A Nanobody Against a Helical Surface of an Aminotransferase Domain

The surface covered by this binder is built mostly from helices near one end of the target chain. It mixes greasy patches with charged groups of both signs, so a binder has to satisfy both. The target is an aminotransferase class I/classII large domain-containing protein from a marine sediment metagenome, and the binder is a nanobody, a single antibody domain with three variable loops, CDR1, CDR2 and CDR3. All the structures and outcomes described here were computed by a predictive model; none has been tested in the laboratory.

Target sequence: MNNYLKDVGTDGLIKKRDKVKALLKARYEKINAELRKIKNSDISVDPNAGGFFVFVNLNPKKFRANDFADHLLKKYKVGVIPIEKPKDNINGIRIAYCSIDLTQITEFVNRIKLALVDY

Starting nanobody: QVQLQESGGGLVQPGGSLRLSCAASGSVSSIRTMGWYRQAPGKQREQVATITRSGLTLYADSVKGRFTISRDNAKNTVYLQMNSLKPEDTAVYYCNASRRRGPGDYEESWGQGTQVTVSS

Predicted structure:
Amino acid sequence: MNNYLKDVGTDGLIKKRDKVKALLKARYEKINAELRKIKNSDISVDPNAGGFFVFVNLNPKKFRANDFADHLLKKYKVGVIPIEKPKDNINGIRIAYCSIDLTQITEFVNRIKLALVDY
Amino acid sequence: QVQLQESGGGLVQPGGSLRLSCAASGSVSSIRTMGWYRQAPGKQREQVATITRSGLTLYADSVKGRFTISRDNAKNTVYLQMNSLKPEDTAVYYCNASRRRGPGDYEESWGQGTQVTVSS
């Protein structure tokens, strides 16, 4: 396909890409802000410097990531990816924010807050 | 051991109100959250409202703005104020409490349920 034809069809693709990029940026900013508002000394939110996820560290003396993810899923119907690597001092949950609609983020985070309380 | 006793269910017309109560007894100091679930015939049990001791709440979307959960810590009792009731709210309502038994170990207690029927 020549460059002129790509440019005419590419304008449509660029607009779709920019819309997706803006949506992902909005989701990241919202979930990161809401997670960082959680006042709990047993968790910390790591920066997501180049990824498509947010990672929340959990104090390994109080939380096992696999068990916490199971509790969160079974009671609060929220799915996250637990990462438990004791030899590397990694114990936390990975949240793929690209899979969470912008309008659901507040409730998603609120369910994490509830699970943190009754785990 | 936590025991839960519900009350306040009944028959009400659409648009009406009911107030459910759930009193907890036993090992109440270990309770982390309390709340309400409901189950309609042929459906799975669903979360309605949850509250922590400090007052953090969670509501199902279908009841937001109509139902209010509250807690009396001195009586170890939670309440569900149900306003603007709809036929879709017809279900058995169950009180739930969760407690921590140790790191990574939690237990849920359930009441026997109270019927709420919304019918014209």
């Amino acid at each position: 396909m020549n460059n002129y034809l790509k440019d005419v069809g590419t304008d449509g693709l660029i607009k779709k890409r920019d819309k997706v990029k803006a949506l992902l940026k909005a989701r990241y900013e919202k979930i990161n802000a809401e997670l960082r508002k959680i006042k709990n000394s047993d968790i910390s939110v790591d920066p997501n410097a180049g990824g498509f996820f947010v990672f929340v560290n959990l104090n390994p003396k109080k939380f096992r990531a696999n068990d916490f993810a199971d509790h969160l899923l079974k009671k609060y119907k929220v799915g996250v990816i637990p990462i438990e690597k004791p030899k590397d001092n990694i114990n936390g949950i990975r949240i793929a924010y690209c899979s969470i609609d912008l309008t659901q983020i507040t409730e998603f985070v609120n369910r994490i807050k509830l699970a943190l309380v009754d785990y | 051991q936590v025991q839960l006793q519900e009350s306040g269910g009944g028959l009400v017309q659409p648009g009406g109100s009911l107030r459910l109560s759930c009193a907890a007894s036993g090992s109440v100091s270990s309770i982390r959250t309390m709340g309400w679930y409901r189950q309609a015939p042929g459906k799975q049990r669903e979360q309605v409202a949850t509250i922590t001791r400090s007052g953090l709440t969670l509501y199902a979307d279908s009841v937001k703005g109509r139902f209010t959960i509250s807690r009396d810590n001195a009586k170890n009792t939670v309440y569900l104020q149900m306003n603007s009731l709809k036929p879709e709210d017809t279900a058995v309502y169950y009180c739930n409490a969760s407690r921590r038994r140790g790191p990574g170990d939690y237990e849920e207690s359930w009441g026997q349920g109270t019927q709420v029927t919304v019918s014209s």

Residues are numbered sequentially along each chain as shown. On the target, the covered residues were His71, Lys75 and Tyr76, then the helical stretch from Glu107 to Asp118, and finally Tyr119 in a loop. In the starting model, the binder's CDR1 residues Arg32 and Thr33 lay by the target's Val117 and Asp118, and Thr33 also hydrogen-bonded to Lys75. In CDR2, Leu56 and Leu58 covered Leu114 and its neighbors. In CDR3, Ser98 hydrogen-bonded to Asp118, Tyr106 lay on His71, and Glu108 formed a salt bridge with Lys75. Each variant below is compared with the baseline, meaning the best design up to that point.

The first variant carried two mutations, tyrosine 59 to asparagine in CDR2 and serine 98 to glutamine in CDR3. It was expected to be a much weaker binder, and the baseline stayed as it was. Tyr59 had made only slight contact with the target's Glu107, while Ser98 had hydrogen-bonded to Asp118. The variant's pose was too uncertain for its new contacts to be read. The longer glutamine may have crowded a spot that suited small serine, but the two changes were not separated.

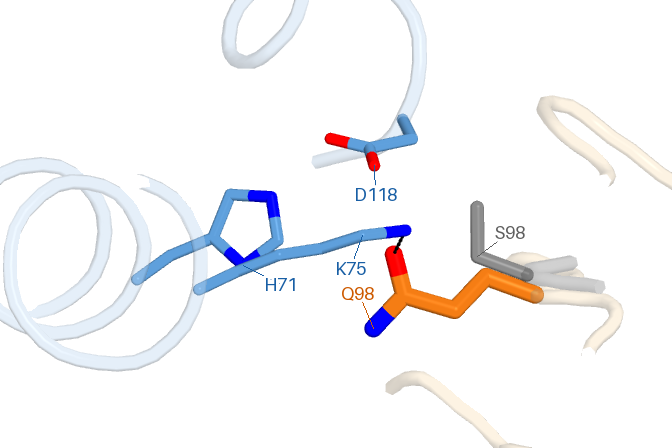
Serine 98 to glutamine, with the old side chain in gray, the new one in orange and the target's His71, Lys75 and Asp118 in blue. Dashes in these pictures mark polar contacts in a single prediction; only those that persist from model to model count as bonds in the text.

Next came leucine 58 to glutamate in CDR2 together with tyrosine 106 to arginine in CDR3. This variant too was predicted to bind much more weakly, so neither mutation was kept. Leu58 had rested against the target's Tyr76, Arg111 and Leu114, and Tyr106 against His71; no dependable new contacts could be assigned. A likely problem was the charged glutamate replacing a greasy side chain beside Leu114, though the pair cannot show which mutation did the harm.

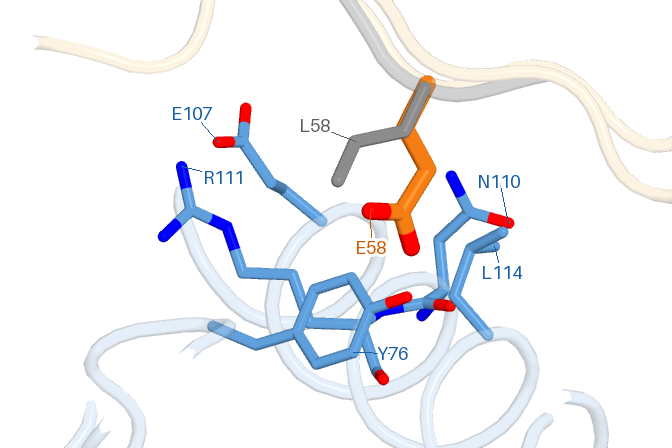
Leucine 58 to glutamate, laid onto the earlier design's pose, near the target's Tyr76, Glu107, Asn110, Arg111 and Leu114.

Another variant joined threonine 33 to histidine in CDR1 with leucine 58 to asparagine in CDR2. The model again expected a much weaker binder, and the baseline was unchanged. Thr33 had hydrogen-bonded to the target's Lys75 and Asp118, and Leu58 had covered Tyr76, Arg111 and Leu114. What replaced those contacts could not be told from the uncertain model. Asparagine is smaller and more polar than leucine, which probably suits the greasy part of this patch less well, but histidine may have contributed as well.

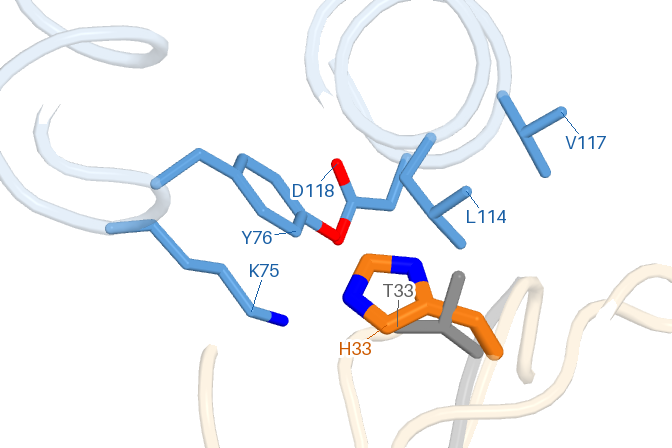
Threonine 33 to histidine, laid onto the earlier design's pose, near the target's Lys75, Tyr76, Leu114, Val117 and Asp118.

Two CDR3 mutations were then combined: asparagine 96 to histidine and tyrosine 106 to methionine. The outcome was a much weaker predicted binder, and both were dropped. Asn96 had only grazed the target's Lys75, whereas Tyr106 had lain against His71. With no trustworthy pose, the replacements' contacts remain unknown. Methionine lacks tyrosine's aromatic ring and hydroxyl, a plausible loss beside His71, though histidine 96 cannot be cleared.

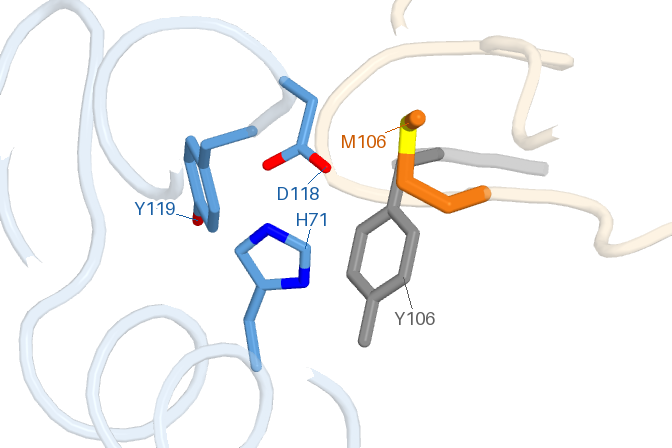
Tyrosine 106 to methionine, near the target's His71, Asp118 and Tyr119.

The following variant paired threonine 33 to lysine in CDR1 with glycine 104 to phenylalanine in CDR3. It was expected to be a far weaker binder than the baseline, which was retained. Thr33 had bonded to the target's Lys75 and Asp118, while Gly104 had come just within reach of Tyr119. The new arrangement was not predicted reliably. A lysine at position 33 would bring positive charge near the target's own Lys75, a possible source of repulsion, but the bulky phenylalanine was changed at the same time.

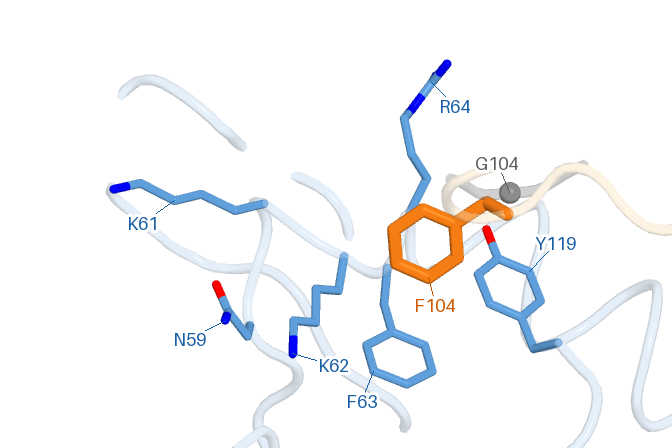
Glycine 104 to phenylalanine, laid onto the earlier design's pose, with the target's Asn59, Lys61, Lys62, Phe63, Arg64 and Tyr119 drawn.

A single mutation followed, arginine 100 to proline in CDR3. Even alone, it was predicted to make the binder much weaker, and it was not carried forward. Arg100 had made only light contact with the target's Tyr119 in this baseline, so lost contact is a thin explanation. Proline also restricts the backbone, and may have disturbed the shape of the loop; the uncertain pose leaves this open.

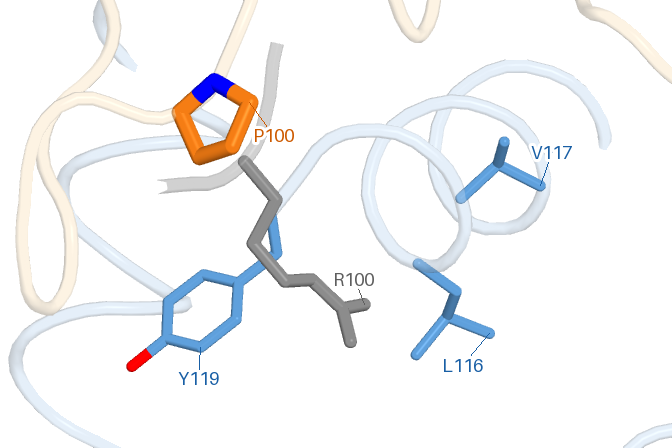
Arginine 100 to proline, near the target's Leu116, Val117 and Tyr119.

Threonine 33 to serine, in CDR1, was also tried alone. The variant was expected to be a weaker binder, a plain loss but not among the largest, and the baseline stood. Thr33 had hydrogen-bonded to the target's Lys75 and Asp118 and touched Asp118 closely. Serine keeps the hydroxyl but lacks the methyl group, so the hydroxyl alone may not be enough here. The serine's own contacts could not be established.

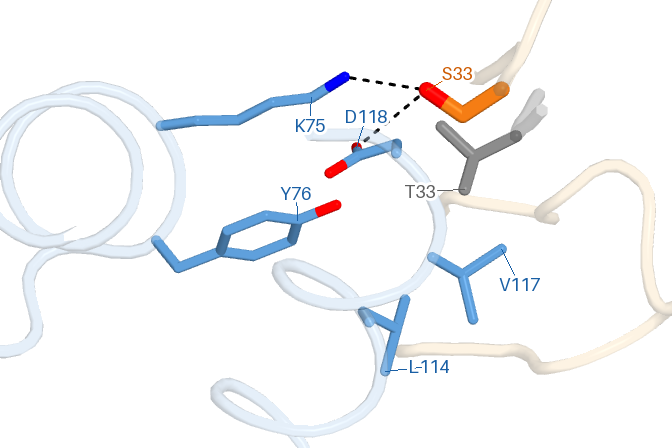
Threonine 33 to serine, near the target's Lys75, Tyr76, Leu114, Val117 and Asp118.

Threonine 57 to isoleucine in CDR2 was combined with arginine 101 to aspartate in CDR3. This variant was expected to be a stronger binder, and both mutations entered the baseline. Residue 57 hydrogen-bonded to the target's Asn110 through its backbone before and after, so that bond did not depend on the side chain. Residue 101 had no steady contact with the target in either form. The contacts do not explain the gain, nor do they show which mutation produced it.

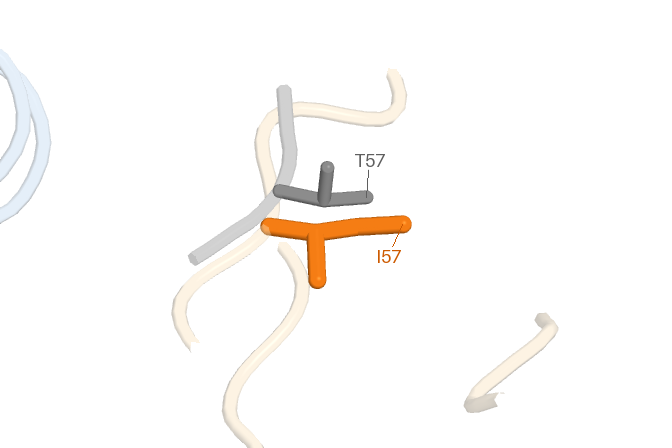
Threonine 57 to isoleucine, with no target residue close enough to be drawn.

On this new baseline, threonine 50 to lysine in CDR2 was tried with arginine 100 to isoleucine in CDR3. The prediction was a much weaker binder, and neither was adopted. Thr50 now only brushed the target's Leu114, but Arg100 lay against Tyr119 and its side chain hydrogen-bonded to that residue's backbone. Isoleucine's side chain cannot form such a bond, which may account for part of the loss. The new pose was unreliable, and lysine 50 may also have mattered.

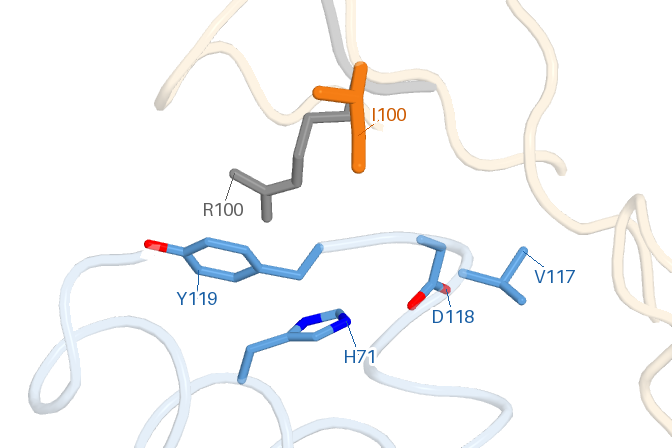
Arginine 100 to isoleucine, laid onto the earlier design's pose, near the target's His71, Val117, Asp118 and Tyr119.

Leucine 56 to methionine, in CDR2, was a seemingly gentle exchange of one greasy side chain for another. It was nevertheless expected to bind much more weakly, and leucine stayed in the baseline. Both side chains rested against the target's Lys113 and Leu114. The listed contacts therefore give no reason for so large a drop; the fit may differ in ways they do not capture.

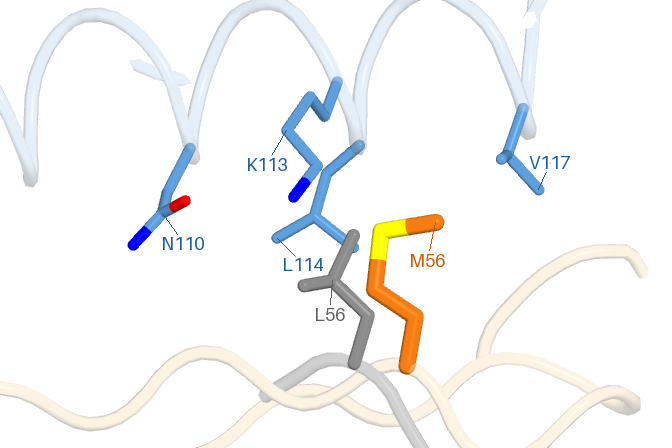
Leucine 56 to methionine, near the target's Asn110, Lys113, Leu114 and Val117.

The next pair was threonine 33 to valine in CDR1 and proline 103 to tyrosine in CDR3. It was predicted to be a weaker binder, and the baseline did not change. Valine, close to threonine in size but without a hydroxyl, gave up the hydrogen bonds to the target's Lys75 and Asp118, although it touched Val117 as well as Asp118. Residue 103 had no steady contact before or after. Elsewhere, Thr50 gained contact with Leu114, while Ile57 lost its backbone bond to Asn110 and Leu58 its contact with Tyr76. The missing polar bonds are a reasonable explanation, but tyrosine 103 may have played a part.

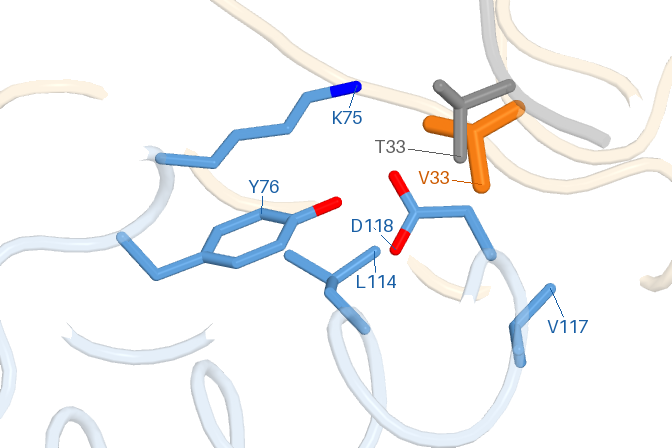
Threonine 33 to valine, near the target's Lys75, Tyr76, Leu114, Val117 and Asp118.

Arginine 32 to tyrosine in CDR1 and serine 98 to tyrosine in CDR3 were tested together. A much weaker binder was expected, and both were set aside. Arg32 had lain along the target's Val117 and Asp118, and Ser98 had hydrogen-bonded to Asp118. No firm placement emerged for the tyrosines. Losing arginine's positive charge beside the negative Asp118 may have hurt, though the larger residue at position 98 is an equally open suspect.

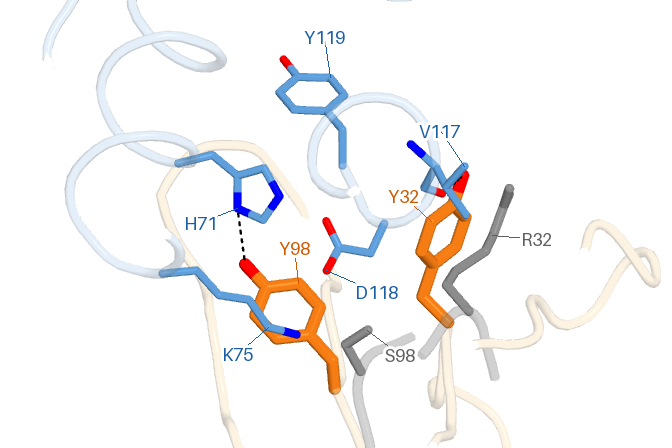
Arginine 32 to tyrosine and serine 98 to tyrosine, near the target's His71, Lys75, Val117, Asp118 and Tyr119.

Position 56 was altered again, this time from leucine to glycine and with no other change. The predicted binding was much weaker, and leucine 56 remained. Leucine had covered the target's Lys113 and Leu114; glycine has no side chain with which to do so. That loss of greasy surface fits the result, although the variant's pose was not settled.

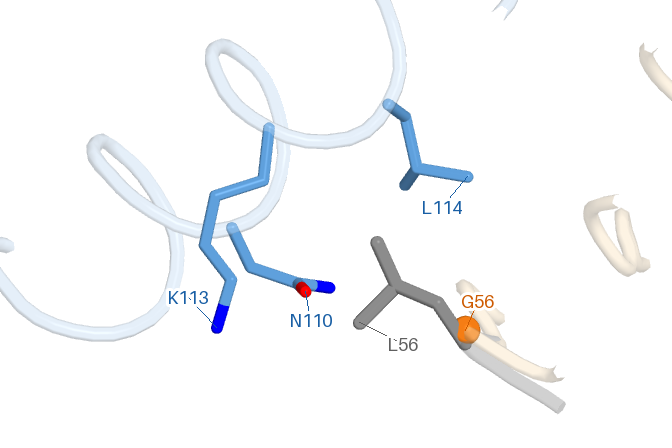
Leucine 56 to glycine, laid onto the earlier design's pose, near the target's Asn110, Lys113 and Leu114.

Leucine 56 to methionine then returned in company with arginine 100 to lysine in CDR3. The pair was expected to be a weaker binder than the baseline, which again stayed put. Methionine still touched the target's Lys113 but no longer Leu114. Lysine 100 kept both the contact with Tyr119 and the side chain's hydrogen bond to its backbone. The lost contact with Leu114 may explain the decline, and methionine 56 had also fared poorly alone; the effect of lysine 100 remains unisolated.

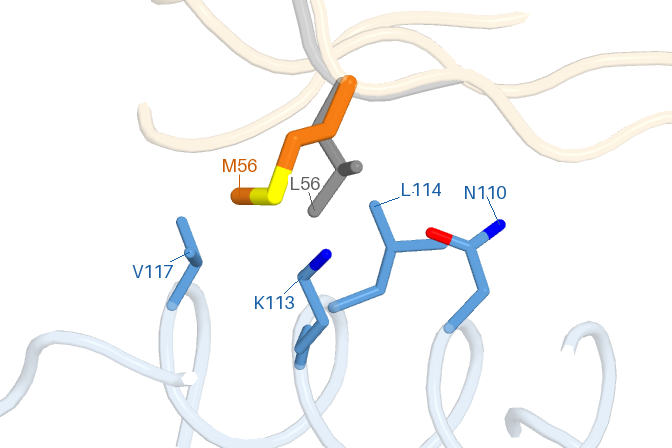
Leucine 56 to methionine, in the variant that also changed residue 100, near the target's Asn110, Lys113, Leu114 and Val117.

Threonine 52 to tyrosine was a single mutation in CDR2. It was predicted to weaken binding greatly, so threonine was kept. Thr52 had sat against the target's Val117. Tyrosine is far larger, and there may not have been room for it without shifting the loop, but the uncertain pose cannot confirm that.

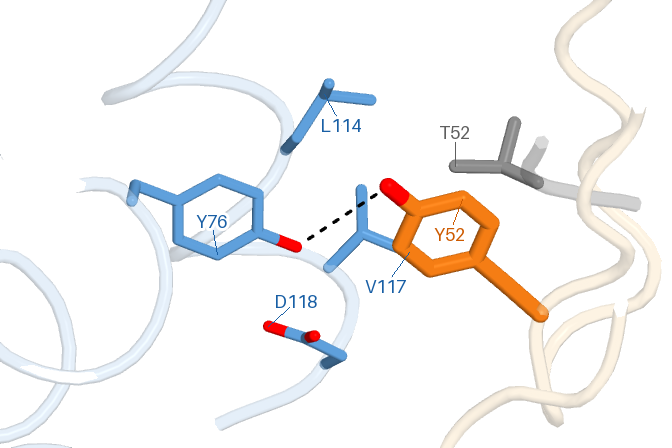
Threonine 52 to tyrosine, near the target's Tyr76, Leu114, Val117 and Asp118.

In CDR3, aspartate 105 to threonine was combined with tyrosine 106 to arginine. This variant was expected to be a stronger binder, and both mutations joined the baseline. Residue 105 made no steady contact in either form. Tyr106 had lain on the target's His71 and hydrogen-bonded to Lys75; Arg106 covered His71 and Tyr119 instead. Ser98 lost its hydrogen bond to Asp118, so the gain came despite lost polar contacts. Arginine's longer reach to Tyr119 may have helped, but threonine 105 could share the credit.

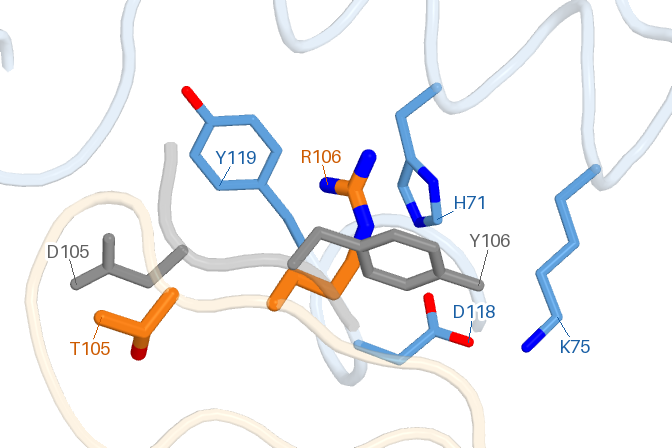
Tyrosine 106 to arginine and aspartate 105 to threonine, near the target's His71, Lys75, Asp118 and Tyr119.

Arginine 99 to tyrosine, also in CDR3, was made alone. It was expected to give a stronger binder still, and tyrosine 99 was carried forward. Neither side chain had a steady contact with the target. The benefit can be assigned to this mutation, but its cause cannot be read from the interface; an effect within the nanobody is possible.

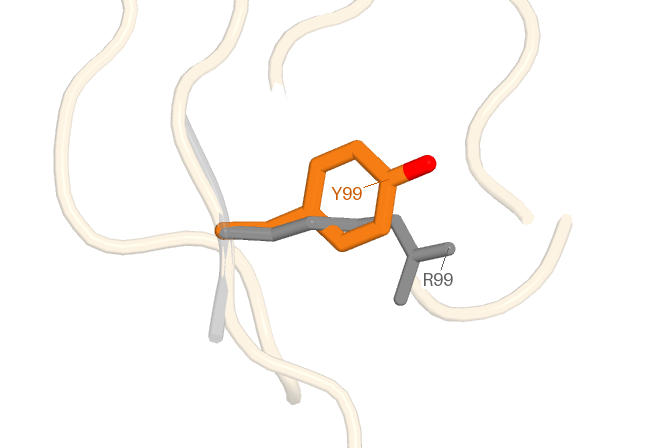
Arginine 99 to tyrosine, with no target residue close enough to be drawn.

Two neighboring CDR2 mutations were next: isoleucine 57 to arginine and leucine 58 to methionine. The variant was predicted to bind about as well as the baseline, which was left unchanged. Arginine 57 kept the backbone hydrogen bond to the target's Asn110. Methionine 58 still covered Tyr76, Arg111 and Leu114 but lost contact with Glu107. The salt bridges from Lys64 to Glu107 and from Glu108 to Lys75 also disappeared, as did the close approach of Asp61 to the like-charged Glu107. The contacts do not show how these changes balanced out.

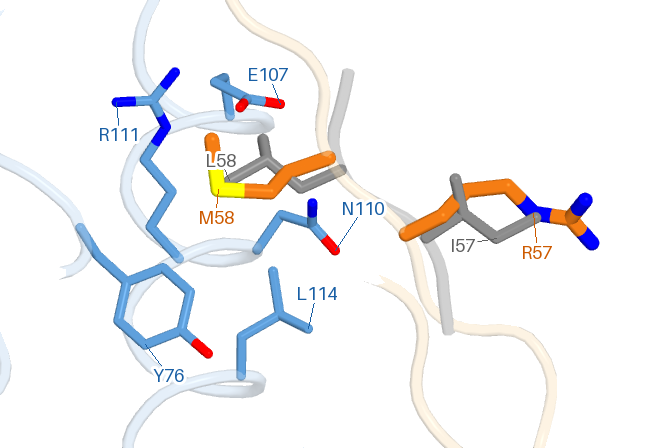
Leucine 58 to methionine and isoleucine 57 to arginine, near the target's Tyr76, Glu107, Asn110, Arg111 and Leu114.

Leucine 58 to valine was paired with arginine 106 to tyrosine, which restored the starting residue at that position. A much weaker binder was expected, and the baseline was retained. Valine touched only the target's Asn110 and Leu114, losing Tyr76, Glu107 and Arg111. Tyrosine 106 exchanged a hydrogen bond to His71 and contact with Tyr119 for a bond to Lys75 and contact with Asp118. Thr33 lost its bonds to Lys75 and Asp118, and Leu56 its contact with Leu114, despite new contacts from Thr50 to Leu114 and from Asn96 and Glu108 to Lys75. Valine's shorter side chain may have covered too little, but the two mutations cannot be separated.

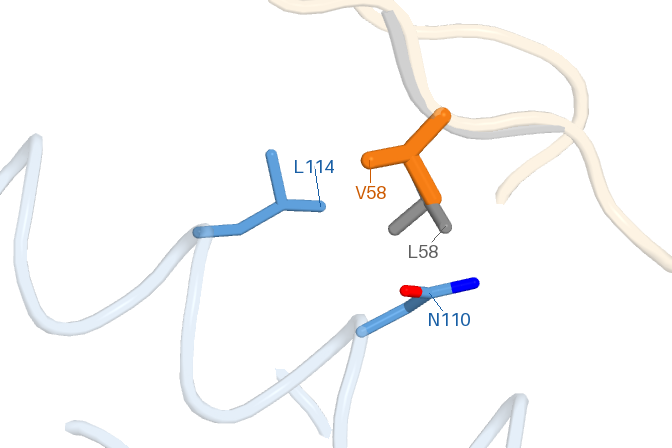
Leucine 58 to valine, with the old binder laid onto the new pose, near the target's Asn110 and Leu114.

The best design overall was therefore the baseline containing tyrosine 99, with isoleucine 57, aspartate 101, threonine 105 and arginine 106. It was expected to be a much stronger binder than the starting nanobody, and its predicted interface carried moderate confidence.

Final nanobody: QVQLQESGGGLVQPGGSLRLSCAASGSVSSIRTMGWYRQAPGKQREQVATITRSGLILYADSVKGRFTISRDNAKNTVYLQMNSLKPEDTAVYYCNASYRDGPGTREESWGQGTQVTVSS

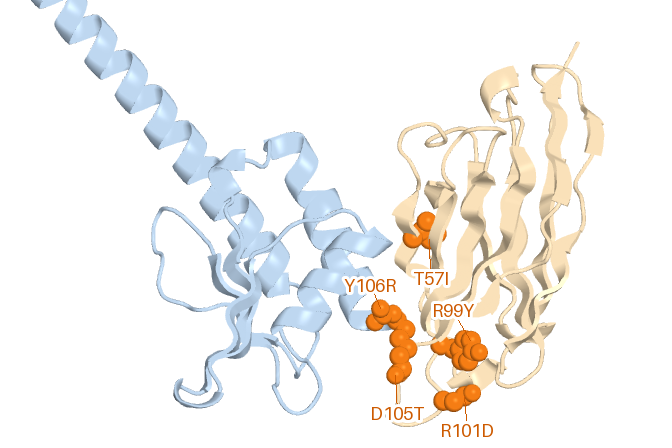
The whole final complex, with the target in pale blue, the binder in pale orange and the side chains that differ from the start shown as orange spheres.

For this target, the predictions favor a binder that meets the greasy and the charged parts of the surface with different side chains. At position 56, leucine was favored against Lys113 and Leu114: glycine and methionine each fared worse alone. Position 58 seems to want a long, greasy side chain over Tyr76, Arg111 and Leu114. Leucine served, and methionine was tolerated alongside another mutation, while glutamate, asparagine and valine all appeared in losing pairs.

Near Lys75 and Asp118, threonine was favored at position 33. Serine alone was weaker, and histidine, lysine and valine did no better in pairs. Threonine was also preferred to tyrosine at position 52, by Val117, which argues against bulk there. Arginine 32 and a small serine 98 remain sensible choices near Asp118, though their replacements were tested only in combination.

In CDR3, arginine 100 can bond through its side chain to the backbone of Tyr119. Proline there was predicted to be harmful; isoleucine and lysine were tried only in losing pairs. Arginine 106, reaching His71 and Tyr119, belonged to a winning pair, but an earlier pair containing it lost, so its value may depend on its surroundings. Tyrosine 99 was favored on its own without touching the target, a reminder that contacts are not the whole story. The benefits of isoleucine 57, aspartate 101 and threonine 105 remain shared with their partners. Overall, the predictions advise against shrinking the greasy contacts, crowding the small residues or stiffening CDR3 at position 100.